# Mutating a helical minibinder on the sheet of a DUF2490 protein

The surface covered by the binder is a stretch of β-sheet on a DUF2490 domain-containing protein from Cytophagia. Its strands expose mostly aromatic and aliphatic side chains, and the bordering loops carry acidic ones.

Target sequence: MKTRILYPFFLILLIISVKDLKSQSVFQTWPTIDVQGDVFDDIEIKFEYRNKYDNTSKESKQGRIDLGFAYKLKKLKIGLYYREIYNLKNDQRVSEFRPHLDITYKLNENMKIRLRNEYRIKELNDDVFRYRLRYSYALKIFENYNPFIQNEIFFSESQFARNRIIFGINIKFNDSPFVLKPSYILESNREVSGENITWFRKNIFVLSLSIKIN

Starting minibinder, 64 residues: SDSDERPRGFLRFLRRQQSYNEEIARSTSGDSRAARRERAKARVSAALYGILADVVEADLRASQ

A model of the two together, with the target as the first chain:
């Protein structure tokens, strides 16, 4: 019963994402580095830097830094993170502070679900509450190559605002703390202009380097 | 006992951070945009530290 409910939901999201691919699009590249590790068996810390480069306009649109820690409970991980964001908006740099709480549940060795609750504290606009639900599936058949797929849905102000379909590969190196994580994101964004709702697509290549410390 | 010392130290850290941010929220006065933003940062931070601390505390009590 439970698995049967997930398949129709996933199929609906996939159909919506394909439909949005036919409207309009931009291309972006997101170089990313993260450092993470267990301070103790139950406590993880994480730092991340990401830049969002827009290949269509040939300029950086965003820089961001994440810092936080999580508490691990068998199949559950609860994390508190702070995100500082700097956007380029109309040739001005605009900041946003975005604390968030992550609840991650490991369904099995290949599957997990993450709920992210974000409170967006904007420099020039009203604060916005957003939550996002991410479903992840990873293949762990190969020793050094773990292909993965993810779907993430975003709700902002209680409205469906964004969908991401993500696919990539974790590339591990023997006897090394480094993991290279190339991935591709098909992102559909809801835009409102007066009474009109349109969907705008971003095609995103992410190149992430992850460094594990113990 | 060593297995409990580290989570209890983390719990104390979370509670200190919660209290610190509650104090910032109380002590930041005025209606300027900067003051409202600072209070919002502190209030949300305190709430999040409190939630995580509650989870850690509940876990420690369950292991007794």
């Amino acid at each position: 019963m439970k698995t049967r409910i997930l398949y129709p939901f996933f199929l609906i999201l996939l159909i919506i994402s394909v439909k949005d691919l036919k409207s309009q699009s931009v291309f972006q590249t997101w170089p990313t580095i993260d450092v993470q590790g267990d301070v103790f068996d139950d406590i993880e810390i994480k730092f991340e830097y990401r830049n969002k480069y827009d290949n269509t306009s040939k300029e950086s649109k965003q820089g961001r830094i994440d810092l936080g820690f999580a508490y691990k409970l068998k199949k559950l991980k609860i994390g508190l993170y702070y995100r500082e964001i700097y956007n380029l908006k109309n040739d001005q740099r605009v900041s946003e502070f975005r604390p968030h709480l992550d609840i991650t549940y490991k369904l099995n060795e290949n599957m997990k679900i993450r709920l992210r609750n974000e409170y967006r504290i904007k420099e020039l606009n009203d604060d916005v509450f957003r939550y996002r639900l991410r479903y992840s599936y990873a293949l762990k058949i190969f020793e050094n190559y773990n292909p993965f797929i993810q779907n993430e849905i975003f709700f902002s102000e209680s409205q469906f605002a964004r969908n991401r379909i993500i696919f990539g590969i974790n590339i591990k190196f023997n006897d090394s703390p480094f993991v290279l994580k190339p991935s591709y994101i098909l992102e559909s964004n809801r835009e409102v202009s007066g009474e009109n709702i349109t969907w705008f697509r971003k095609n995103i290549f992410v190149l992430s380097l992850s460094i594990k410390i113990n | 006992s060593d297995s409990d010392e580290r989570p209890r130290g983390f719990l104390r850290f979370l509670r200190r951070q919660q209290s610190y941010n509650e104090e910032i929220a109380r002590s930041t006065s005025g209606d300027s945009r900067a003051a409202r933003r600072e209070r919002a940062k502190a209030r949300v931070s305190a709430a999040l530290y409190g939630i995580l601390a509650d989870v850690v505390e509940a876990d420690l009590r369950a292991s007794q």

The binder's first helix lays Phe10, Phe13 and Leu14 against target Phe69. Its second runs across the sheet, from target Ile121 at one end to Tyr71 at the other. All structures and binding effects here are computed, and nothing has been measured. Each design is made from the template, the best design so far, and compared with it.

## Leu48 to Met, Val56 to Ile

With Met48 and Ile56 in the second helix, predicted affinity falls. Met48 meets the same target residues as the leucine, Leu80, Pro99 and His100, and Ile56 stays on target Tyr71. Binder Phe10, however, loses its contact with that tyrosine. The larger isoleucine may disturb their shared packing, though the two mutations are not tested separately.

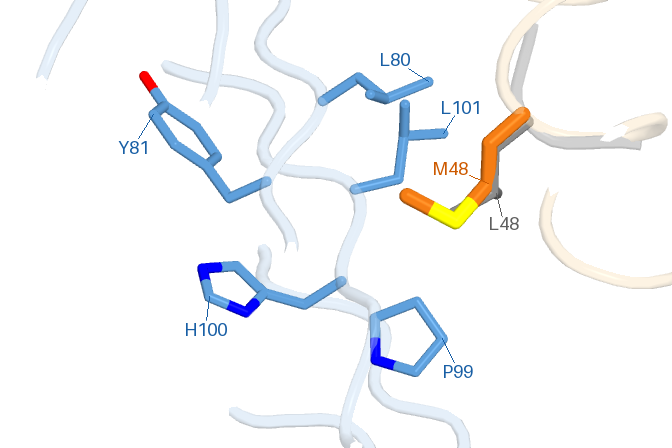
Leu48 to Met, with the old side chain gray, the new one orange, and target residues including Leu80, Pro99 and His100 blue. The close-ups each come from a single predicted structure, whose polar contacts are dashed; only those that persist from model to model count as bonds in the text.

## Arg6 to Gln, Leu14 to Tyr, Lys41 to Leu

Introducing Gln6, Tyr14 and Leu41 makes the modelled interaction much weaker. In the template, Arg6 lies on target Phe40, Leu14 on Phe69, and Lys41 on Phe97 and Ile121. The mutant cannot be placed reliably, so there are no new contacts to inspect. Tyrosine may be too bulky beside target Phe69, or leucine may lack the lysine's reach.

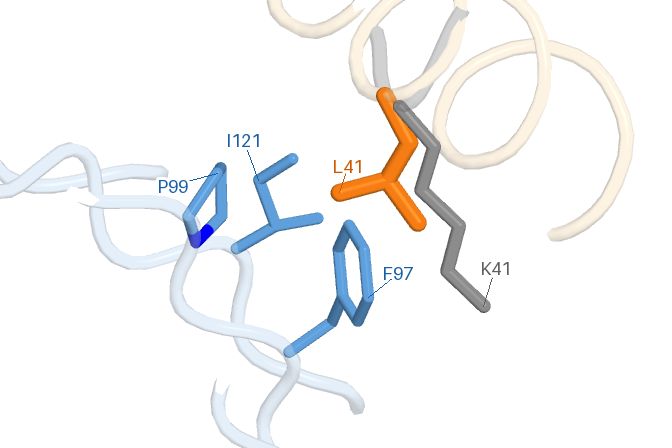
Lys41 to Leu, overlaid on the template's pose, with target Phe97, Pro99 and Ile121.

## Phe13 to Ile, Val55 to Ile, Asp59 to Asn

Two isoleucines and an asparagine look conservative, yet the set is predicted to be strongly deleterious, with no dependable pose. Phe13 gives up an aromatic ring against target Phe69, and position 55 grows beside target Ile78. Asp59, which hydrogen-bonds to target Tyr71, becomes a neutral and generally poorer acceptor. Any of these could contribute.

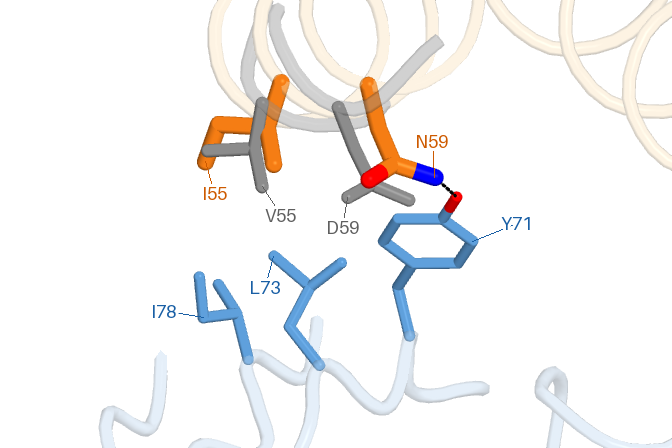
Asp59 to Asn and Val55 to Ile, with target Tyr71, Leu73 and Ile78.

## Phe10 to Ile, Val44 to Thr, Val56 to Ala

Predicted affinity falls sharply for the design carrying Ile10, Thr44 and Ala56, and the binder docks differently. Position 10 leaves target Ile43, Phe69 and Tyr71 for Leu76 and Tyr105, and position 56 also moves to Tyr105. Position 44 trades target Pro99 and Tyr119 for Tyr131, Phe155 and a hydrogen bond to Ser158. Each mutation removes nonpolar surface, which probably leaves too little to hold the original arrangement.

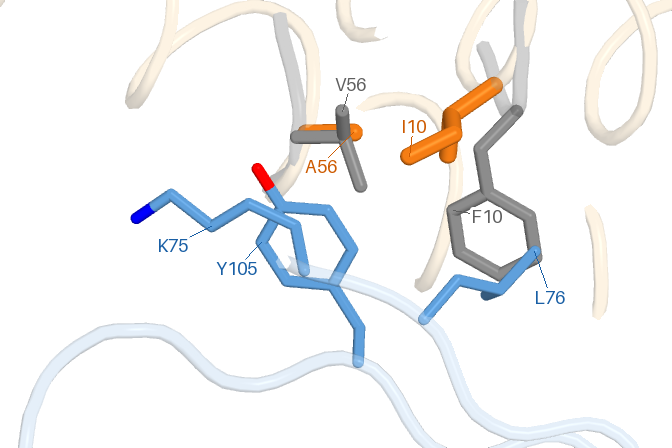
Phe10 to Ile and Val56 to Ala, with the old binder overlaid on the new pose beside target Lys75, Leu76 and Tyr105.

## Arg6 to Phe, Leu48 to Gln, Val55 to Lys

The modelled interaction gets far weaker with Phe6, Gln48 and Lys55, and no convincing complex emerges. Leu48 normally covers target Leu80 and Pro99, and Val55 covers Ile78. Burying an amide and a charge on these greasy patches is a plausible cost, although the new ring near target Phe40 cannot be cleared of blame.

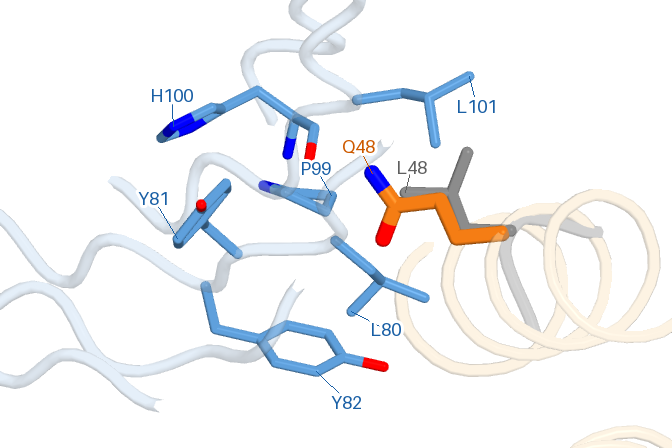
Leu48 to Gln, superposed on the template's pose, among target Leu80, Tyr82, Pro99, His100 and Leu101.

## Val44 to Leu, Leu52 to Ala

Enlarging position 44 to leucine while trimming 52 to alanine is predicted to be highly deleterious. Val44 fits against target Pro99 and Tyr119, while Leu52 spans target Phe69 and Ile78. Crowding at the first site or a cavity at the second would make sense, but the mutant's placement is too uncertain to show either.

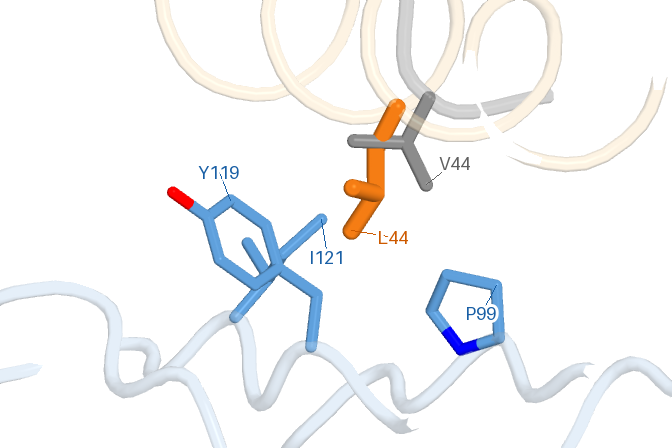
Val44 to Leu beside target Pro99, Tyr119 and Ile121.

## Phe10 to Trp, Ser45 to Arg, Tyr49 to Met

With Trp10, Arg45 and Met49, predicted affinity falls steeply and the binding mode is unresolved. The indole may not fit where Phe10 sits among target Ile43, Phe69 and Tyr71. The other mutations both affect target Tyr82, replacing its small hydrogen-bond partner Ser45 with a long cation and removing the neighbouring ring of binder Tyr49.

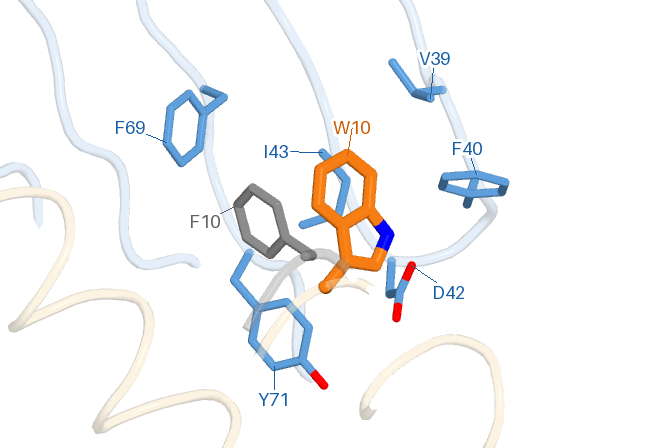
Phe10 to Trp near target Phe40, Ile43, Phe69 and Tyr71.

## Pro7 to Asn, Leu48 to Met

Pairing Asn7 with Met48 makes the modelled interaction stronger. Pro7, in the first helix, only grazes target Asp42 and Tyr71, whereas the asparagine amide hydrogen-bonds to both and the side chain rests against the tyrosine. The flexible Met48 keeps target Leu80, Pro99 and His100 and also reaches Tyr82 and Leu101.

Met48 brought no predicted gain alongside Ile56, so Asn7 is the more tempting explanation, but neither is tested alone. This design becomes the template, with both mutations carried forward.

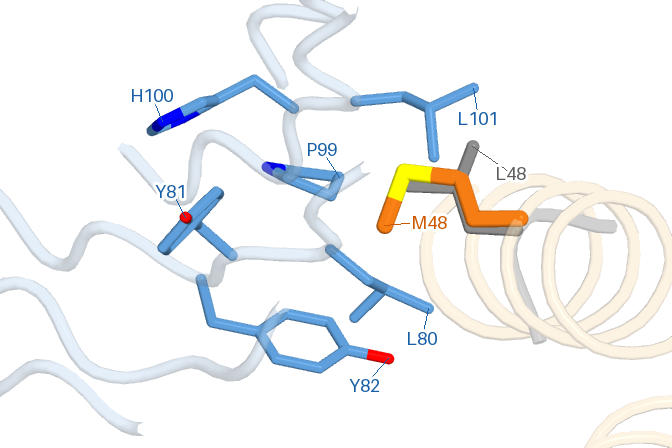
Leu48 to Met among target Leu80, Tyr82, Pro99, His100 and Leu101.

## Phe10 to Trp, Leu52 to Tyr

Predicted affinity falls a long way when Trp10 and Tyr52 go in together, and no reliable pose remains. Phe10 and Leu52 approach target Phe69 from different helices, so enlarging both may overfill the space around it. Tyr52 would also bring a hydroxyl toward the nonpolar target Ile78.

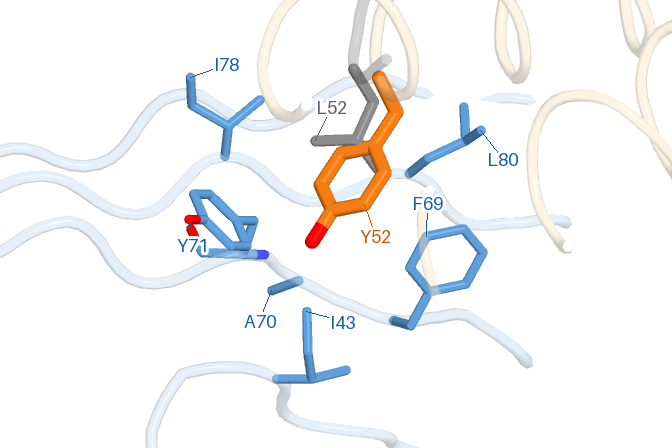
Leu52 to Tyr with target Phe69, Tyr71, Ile78 and Leu80.

## Ser3 to Phe, Phe10 to Val, Asp59 to Tyr

The combination of Phe3, Val10 and Tyr59 is predicted to be severely deleterious. Ser3 only brushes target Asp42, so it has little contact to lose. Valine probably cannot fill the space left by Phe10, and a tyrosine at 59 is unlikely to reproduce the aspartate's hydrogen bond to target Tyr71. Without a trustworthy complex, both ideas rest on the template's structure.

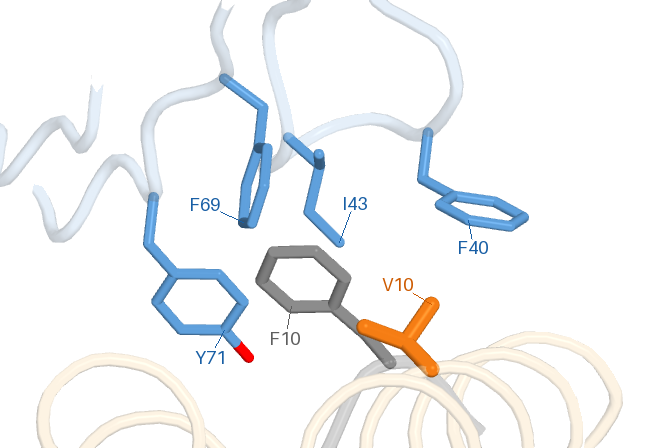
Phe10 to Val beside target Phe40, Ile43, Phe69 and Tyr71.

## Phe10 to Asn, Ala40 to Trp, Val56 to Met

Asn10, Trp40 and Met56 together leave the modelled interaction much weaker and the binder without a settled position. Asparagine puts a polar group into the hydrophobic cluster around target Phe69. Binder Ala40 hardly reaches target Tyr119, Ile121 and Asp127, but tryptophan may far exceed the room available, and Met56 adds length beside target Tyr71.

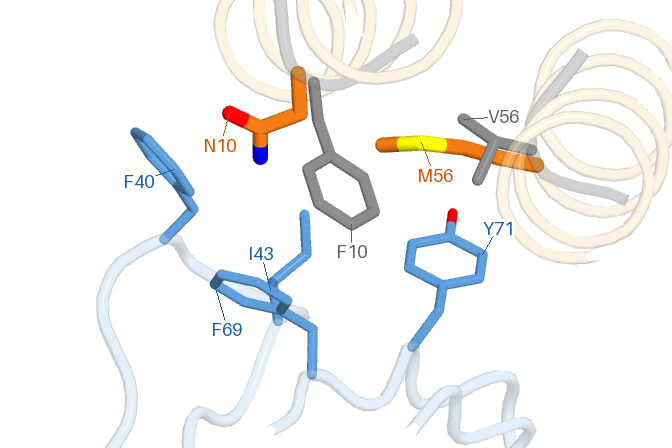
Phe10 to Asn and Val56 to Met, with target Phe40, Ile43, Phe69 and Tyr71.

## Ser3 to Arg, Asp4 to Gln, Arg6 to Asn

With Arg3, Gln4 and Asn6 at the start of the first helix, predicted affinity rises. Arg3 turns the serine's glancing approach to target Asp42 into a salt bridge. Asn6 lies against target Phe40 as the arginine did, and position 4 has no consistent target contact before or after.

The salt bridge is the likeliest cause, and removing a negative charge near an acidic loop might also help, but the contributions cannot be separated. All three mutations enter the template.

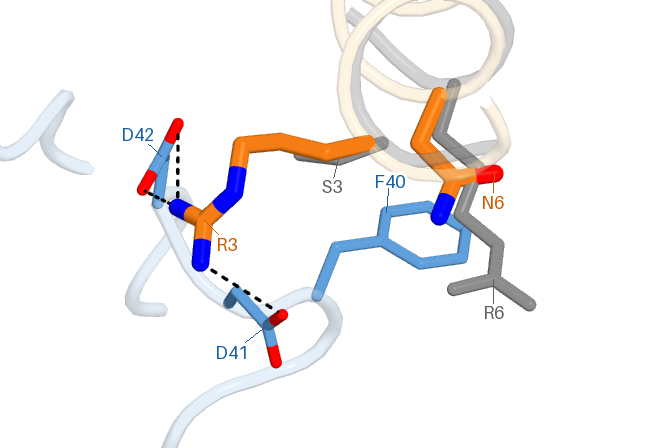
Arg6 to Asn and Ser3 to Arg beside target Phe40, Asp41 and Asp42.

## Gly9 to Ala, Ala40 to Thr, Ser45 to Leu

Adding Ala9, Thr40 and Leu45 is predicted to be about neutral. Position 9 makes no lasting contact with the target in either form. Thr40 settles against target Tyr119, while Leu45 exchanges the serine's hydrogen bond to target Tyr82 for contact with Phe97.

Nearby, binder Arg37 loses a hydrogen bond to target Ser95 and gains one to the backbone of Lys122, and binder Tyr49 comes off target Tyr82. Gains and losses seem to cancel, and the template stays as it is.

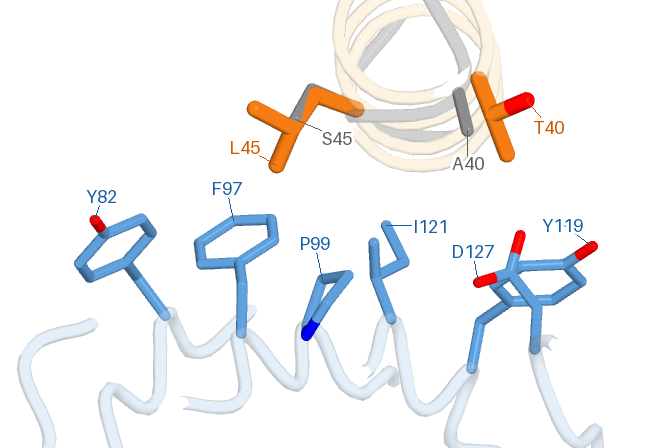
Ser45 to Leu and Ala40 to Thr, with target Tyr82, Phe97, Pro99, Tyr119 and Ile121.

## Ala40 to Thr, Ser45 to Leu, Tyr49 to Leu

When Thr40 and Leu45 come with Leu49, the modelled interaction gets stronger. Thr40 now meets both target Tyr119 and Ile121, and position 45 leaves target Tyr82 for Pro99. Leu49 keeps the tyrosine's contacts with target Phe69 and Leu80 but gives up Tyr82. Binder Arg37 gains hydrogen bonds to the target backbone at Ser95, Ile121 and Lys122.

This design differs from the previous one only in having Leu49 and retaining Gly9. Because position 9 lies off the interface, the smaller residue at 49 may be what lets the helix seat better, though an effect of Ala9 is not excluded. The template takes on all three mutations.

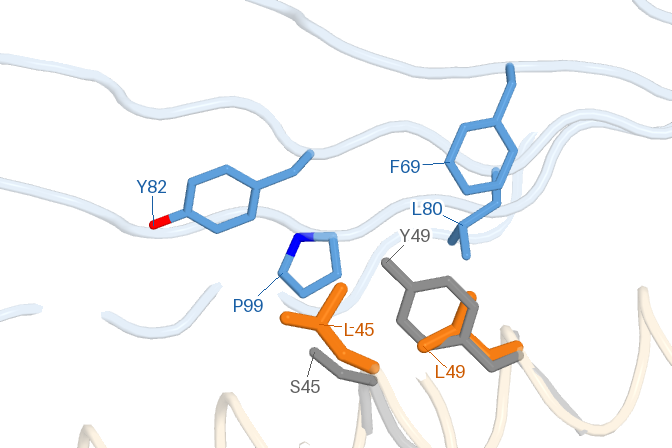
Tyr49 to Leu and Ser45 to Leu, with target Phe69, Leu80, Tyr82 and Pro99.

## Asn7 to Val, Leu52 to Arg

Valine at 7 and arginine at 52 bring a large fall in predicted affinity, with no credible docking. The valine side chain cannot make Asn7's hydrogen bonds to target Asp42 and Tyr71. Arginine would place a charge between target Phe69 and Ile78, where it is probably costly to bury.

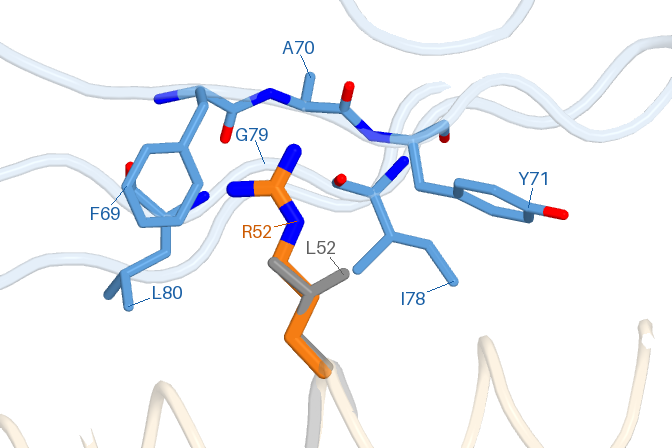
Leu52 to Arg, laid onto the template's pose, near target Phe69, Tyr71, Ile78 and Leu80.

## Asn7 to Tyr, Phe13 to Ile, Leu52 to Met

The modelled interaction gets weaker with Tyr7, Ile13 and Met52. Tyr7 spreads over target Phe40, Asp42, Ile43 and Tyr71 and hydrogen-bonds to the side chain and backbone of Asp42, but the bond to Tyr71 is gone. Met52 keeps target Phe69 and Ile78 and adds Gly79.

Meanwhile, Ile13 has no stable target contact and binder Leu49 slips off target Phe69, so that ring is less well covered from both helices. This loss may outweigh the added contacts, and the template is kept.

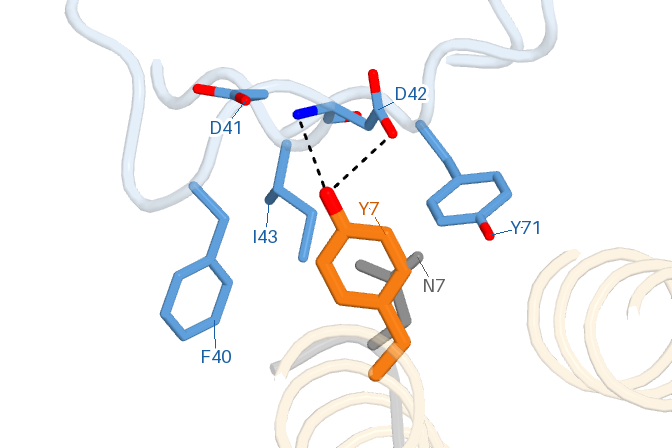
Asn7 to Tyr with target Phe40, Asp41, Asp42, Ile43 and Tyr71.

## The resulting binder and what the target wants

The best design overall combines Ser3 to Arg, Asp4 to Gln, Arg6 to Asn, Pro7 to Asn, Ala40 to Thr, Ser45 to Leu, Leu48 to Met and Tyr49 to Leu. Its predicted affinity is far above that of the start, and its interface is modelled with confidence.

Final sequence: SDRQENNRGFLRFLRRQQSYNEEIARSTSGDSRAARRERTKARVLAAMLGILADVVEADLRASQ

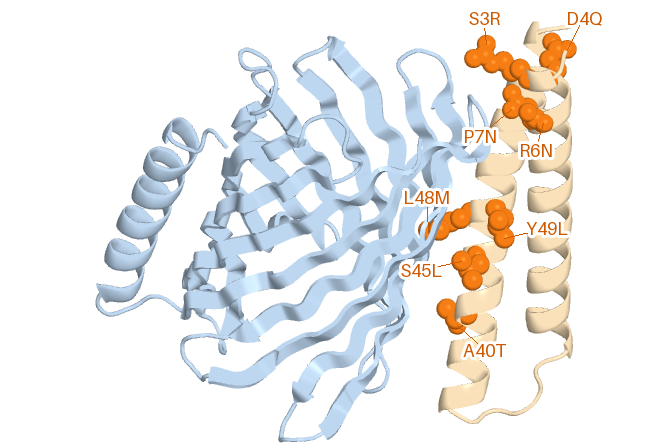
The whole final complex, with the target pale blue, the binder pale orange and the side chains that differ from the start as orange spheres.

The predictions favor a closely fitted hydrophobic centre. Binder Phe10, Phe13, Leu14, Leu49 and Leu52 surround target Phe69, and every design replacing Phe10, Phe13 or Leu52 fares worse, although always with other mutations present. Along the second helix, they favor medium nonpolar side chains: Val44, Leu45 and Met48 around target Pro99, Ile51 on Leu101, Val55 on Ile78 and Val56 on Tyr71, with a compact Thr40 against target Tyr119 and Ile121.

At the edges, the models favor polar partners. Binder Arg3 pairs with target Asp42, Asn7 bridges target Asp42 and Tyr71, and Asp59 also bonds to that tyrosine. At the other end, binder Arg33 and Arg37 reach the target backbone in and beside the loop containing Glu123. The combinations predicted to do worst are those to avoid, notably ones that bury polar or charged groups at binder positions 10, 48, 52 or 55, or markedly change the size of the side chains around target Phe69.